The target was the conjugation peptidase TraF from Hyphomicrobiales, or possibly one domain of it. The site occupied by the binder, a helical minibinder of 67 residues, spread over several strands and their neighbouring loops.

Target sequence: MARLRIVAAMLGAAALALSSGEQAKPSYIWNASQSVPIGLYRLQETGRLNVTELLAVRVPEPLSSFLDLNGYLPAGVPMLKRVAALPGQTVCRTGLTISVDNIEMGEARERDGRGRPLPVWQGCLAIPLDQVFLMNWQSTDSLDGRYFGPIARSAVIGQAIAVWTKEE

Starting binder sequence: MTPKNKILLSHLEENYADELAKAKDPADGLSKNDKKVGSDFYDFMFKRLDKNVKKSDAKIARGEKPD

In silico complex, binder last:
């Protein structure tokens, strides 16, 4: 058991201070979570978003406090998640099943690995023009849109581009 | 194939073509992992859509309403 991996999964990405003012964006983010490769990422301005892009997100309240209190992601640390759906698409959660445009993407869990309940939403949402649906569909343990639904586009602080990662 | 599924297929094909074009551009900054995630995503989505199309076509062949 690697103590570093457990701590990394609980801490998430760290936004190290190249902040220069009020809502300044960091230029680089260290990702310590396991839902994407651990390592250093450079933030790049987002233009038109595309499905599969990896984004850095400034987590809004009350989600930020929920993640911090439960040891998933410290408050103030940006979250790295991939675009799974965009405006013009429809995302549904039926029970635990997540689908995009009637194509099953994956499943949510009822509880985390410590037995704590995870957030639930149900039904179908046409993604509003000012929102984006984020889901790291390759991970069964990612805390993403399968629990929170779409988030405001304004919460996105940049596209994350890998500079160096620990594994391939 | 239903008109809904035709539109969905066309959308996936266009997005996949865009993904391939980005993957070929060395100035895009995408890692090897990011390119693999993109290609795996579209492969996964095409396979799932194909299953949906086959279900719908089978219903039509039986004289049933698709979906």

On the target, the strands contributed residues such as T52, E53, R82, I103, E104 and M105, and the loops added N50, V51, D101 and W137. All structures and effects on binding described here were computed rather than measured, and are best read as plausible estimates. Each variant was made from, and compared with, the best design up to that point, called the baseline.

The first variant was R48K, in helix 2. The binder's R48 lay against target I103 and held E104 through both a salt bridge and a hydrogen bond to its backbone. For R48K, the model expected binding to fall sharply. The variant could not be placed on the target with confidence, so no new contacts could be assigned. Lysine kept the positive charge, which suggested that arginine's reach or its broad hydrogen-bonding head mattered.

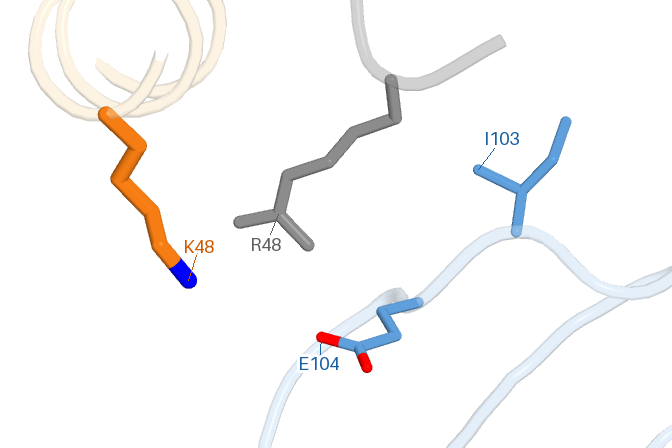
R48K is overlaid on the earlier design's pose beside target I103 and E104, with the old side chain gray, the new one orange and target residues blue. Dashes in these pictures mark polar contacts in a single prediction; the description keeps to bonds found in a majority of the models.

D28S changed a residue in the binder's loop that only grazed target I161. The predicted result was a large gain, and D28S entered the baseline. The serine made only faint contact with target Q44 and I161, too little to explain the difference. Removing a negative charge, or changing the loop's preferred shape, may have helped.

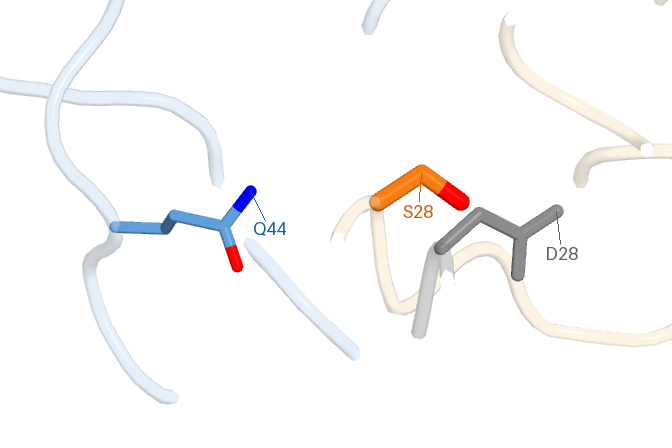
D28S is shown with target Q44.

K22R, in helix 1, replaced a lysine that formed a salt bridge with target E53. Modelled engagement of the target waned greatly, and the lysine was kept. Arginine brushed target N50, V51, T52, E53 and Q159 without forming the bridge. Elsewhere, binder V37 lost target Q138 and binder Y42 lost target T52, although binder F44 and R48 gained some packing. The bulkier charged group probably fitted poorly where lysine had paired with the acid.

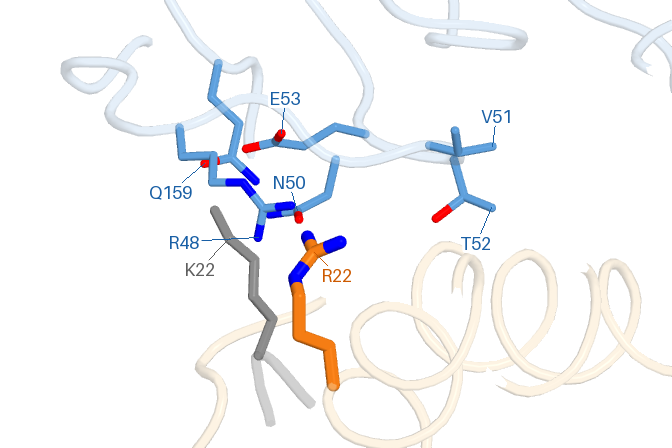
K22R is shown among target R48, N50, V51, T52, E53 and Q159.

E19F put an aromatic ring in place of a helix 1 glutamate that hydrogen-bonded to target T52. With E19F, predicted affinity rose substantially, and the baseline became E19F+D28S. The ring itself only skimmed target N50 and T52. However, binder Y42 gained a hydrogen bond to the backbone of target V51, and binder F44 settled against target I103, while binder R48 lost its salt bridge to target E104. The benefit may therefore have been indirect, through a better seating of helix 2.

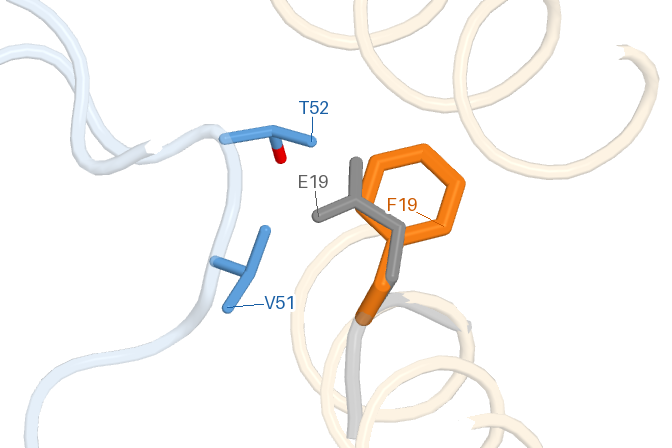
E19F is shown beside target V51 and T52.

F19M exchanged that ring, with its light contact to target N50 and T52, for a flexible nonpolar chain. The computed change in binding was a decrease, so F19 stayed. Methionine just reached target T52, and the contacts recently gained by binder Y42 and F44 disappeared. Binder R48 recovered its salt bridge and binder L49 met target I103, apparently without compensating. A rigid ring seemed to offer something that hydrophobicity alone did not.

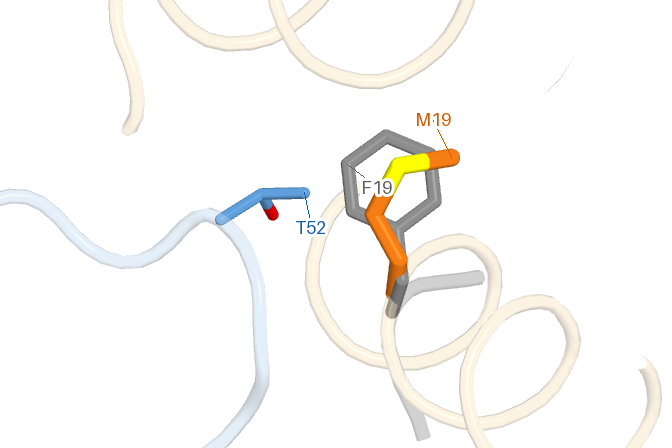
F19M is shown next to target T52.

F41S removed a ring from helix 2 that rested on target V51, T52, M105 and W137. The model expected binding to hold, and the baseline was unchanged. Serine touched and hydrogen-bonded to target W137, while binder V37 lost its contact with that residue. Binder F44 moved from target I103 to M105 and W137. The new bond and the neighbouring ring plausibly made up for the lost packing.

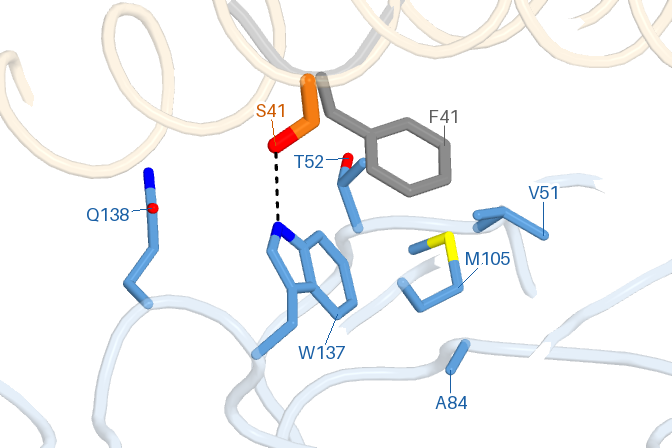
F41S is shown with target V51, T52, A84, M105, W137 and Q138.

L8N placed a polar amide in helix 1, where leucine had leaned on target D101. The prediction was rough parity with the baseline, and the mutation was not kept. Asparagine stayed against D101 and hydrogen-bonded to its backbone. Binder H11 gained contacts with target Q89 and D101, and binder N15 with target V51. Binder K22, Y42 and F44 lost contacts, so gains and losses may have cancelled.

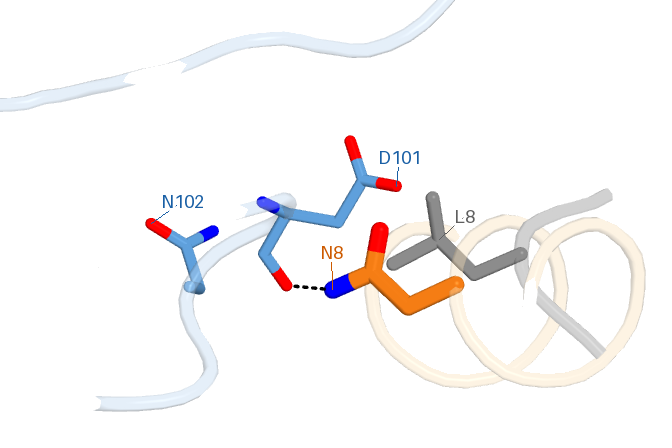
L8N is shown beside target D101 and N102.

S28V returned to the binder's loop, where the backbone of S28 now hydrogen-bonded to target Q44. Modelled engagement persisted essentially unchanged, and serine remained. Valine made the same backbone bond, which needed no particular side chain. This suggested that the earlier gain came from losing aspartate more than from acquiring a hydroxyl.

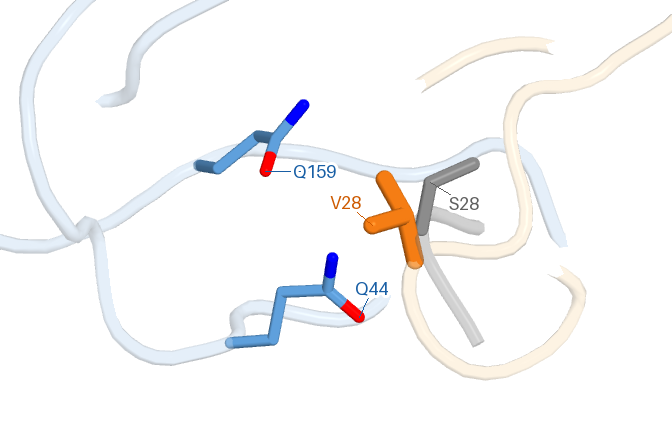
S28V is shown with target Q44 and Q159.

K4T shortened a lysine near the start of helix 1 that scarcely reached target N102. Predicted affinity stayed about where it was, as did the baseline. Threonine had no persistent contact with the target, consistent with a position at the fringe of the interface.

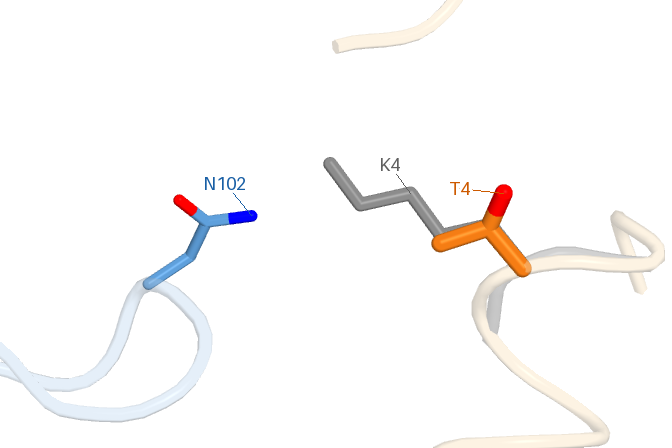
K4T is shown near target N102.

D34H replaced the helix 2 aspartate that formed a salt bridge with target R82. The computed change in binding was a large decrease, and aspartate was retained. Histidine lay against target T52 and E53 instead, hydrogen-bonding to the side chain and backbone of T52. Binder N33 lost target P37, and binder F44 lost target I103. A mostly neutral ring probably could not substitute for the charge pair, even with new bonds of its own.

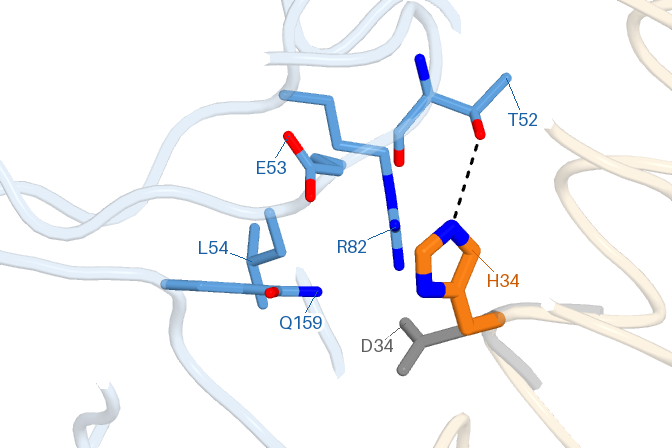
D34H is shown among target T52, E53, L54, R82 and Q159.

A27H enlarged a binder loop alanine that lightly touched target Q44. The model expected binding to stay level, and the mutation was set aside. Histidine found no stable partner on the target, so its extra bulk presumably faced solvent.

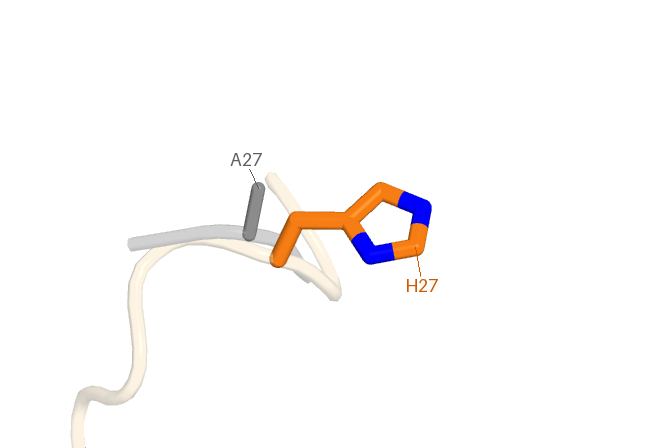
A27H is shown with no target residue close enough to draw.

D18E lengthened a helix 1 acid that formed a salt bridge with the target's own R48. Predicted binding was on a par with the baseline, which kept D18. Glutamate preserved the bridge and added packing against target N50. The charge pair appeared to tolerate either length, and the added contact brought no evident benefit.

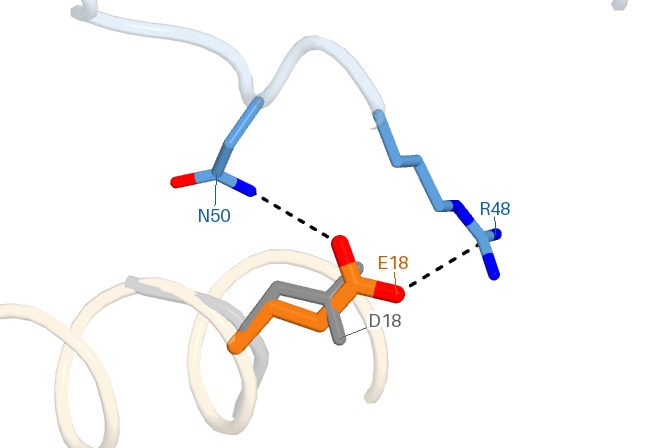
D18E is shown with target R48 and N50.

K32R swapped one basic residue for another in helix 2, where lysine made glancing contact with target E168. Modelled engagement remained much the same, and the baseline stood. Arginine likewise only grazed E168, so neither residue seemed to contribute much there.

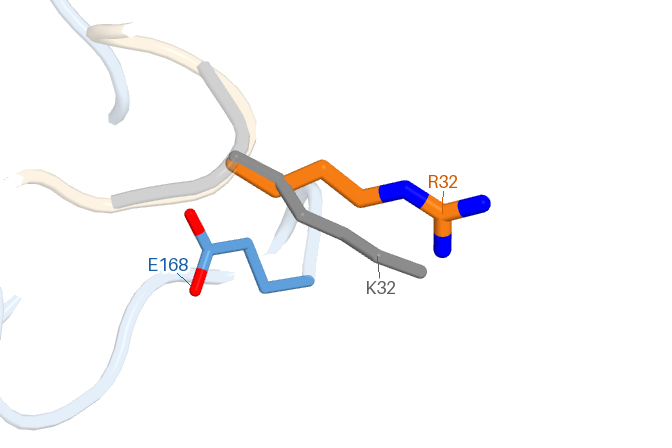
K32R is shown beside target E168.

A27Q offered a flexible amide in place of the loop alanine that brushed target Q44. Predicted affinity hardly moved, and alanine stayed. Glutamine touched Q44 just as faintly. Together with the histidine variant, this suggested that binder position 27 was permissive.

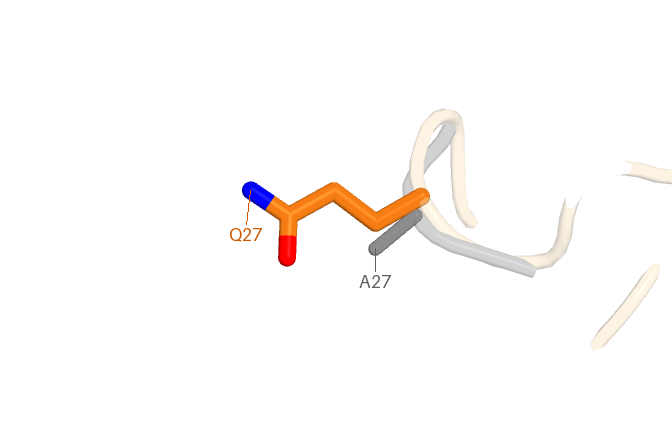
A27Q is shown without target residues, none being near enough to draw.

L8A trimmed the leucine lying against target D101 to a methyl group. The computed change in binding was an increase, and L8A joined the baseline. Alanine only skimmed target D101 and I103, while binder H11 packed against target Q89 and D101 and hydrogen-bonded to the latter. Binder N33, F41 and F44 lost their respective contacts with target P37, M105 and I103. L8N had recruited H11 too, without a gain, so those contacts were not a sufficient explanation. Alanine may have let helix 1 settle while sparing the K22 and Y42 contacts that the binder lost with asparagine.

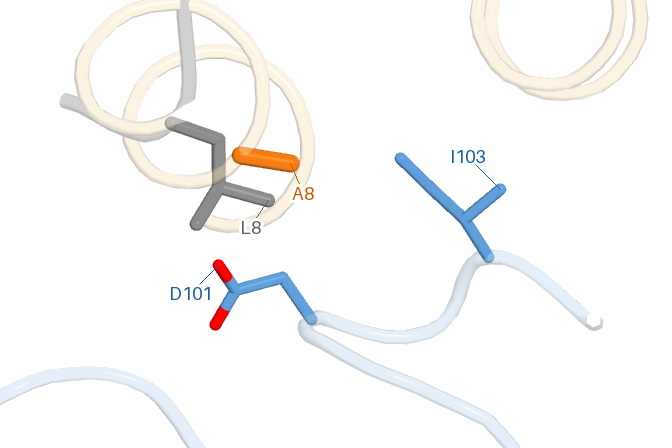
L8A is shown with target D101 and I103.

K22Y replaced the lysine that now rested on target N50 as well as pairing with target E53. The model expected binding to hold, so lysine remained. Tyrosine packed against target N50, E53 and Q159 and hydrogen-bonded to Q159. Binder S28 lost its backbone bond to that glutamine, and binder Y42 lost its hold on target V51 and T52. The ring's contacts probably offset these losses and the missing salt bridge, as arginine's faint contacts had not.

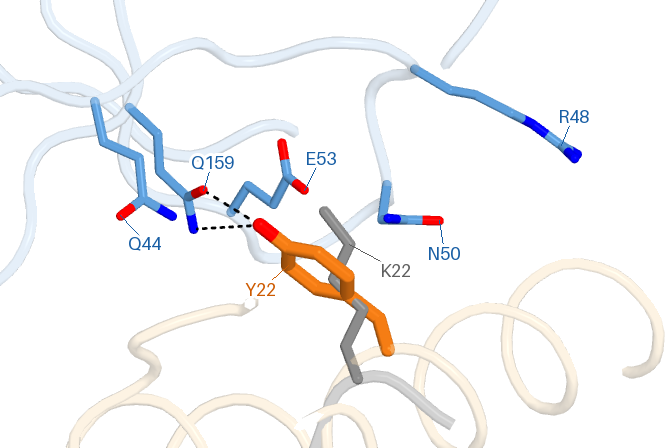
K22Y is shown among target Q44, R48, N50, E53 and Q159.

The best design overall was L8A+E19F+D28S. It was predicted to bind far better than the start, and its interface was modelled with confidence.

Final binder sequence: MTPKNKIALSHLEENYADFLAKAKDPASGLSKNDKKVGSDFYDFMFKRLDKNVKKSDAKIARGEKPD

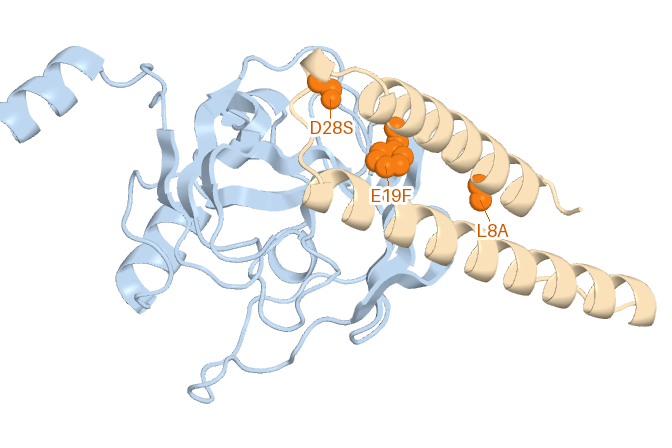
The final complex is shown with the target pale blue, the binder pale orange and the side chains that differ from the start as orange spheres.

Taken together, the predictions favored a binder that combined nonpolar packing with well-fitted charged residues. In helix 2, they favored aspartate at position 34, facing target R82, and arginine at 48, facing target E104. Binder V37, F41, F44, M45 and L49 covered the target surface around V51, I103, M105 and W137, although only F41 was varied, and it tolerated serine. Binder Y42 and N52 added hydrogen bonds to the target's backbone.

In helix 1, the predictions favored a small residue at position 8, phenylalanine at 19, and either lysine or tyrosine at 22, beside target E53. Either acid served at 18, opposite target R48, while binder H11 and N15 supplied hydrogen bonds to target D101 and Q89. In the loop, position 28 was best left uncharged, as serine or valine. Binder positions 4, 27 and 32 were indifferent to the mutations tried.

The binder residues to avoid, by these predictions, were glutamate or methionine at 19, arginine at 22, aspartate at 28, histidine at 34 and lysine at 48. Keeping the charge did not preserve modelled binding at 22 or 48, where the shape of the side chain appeared to matter as well.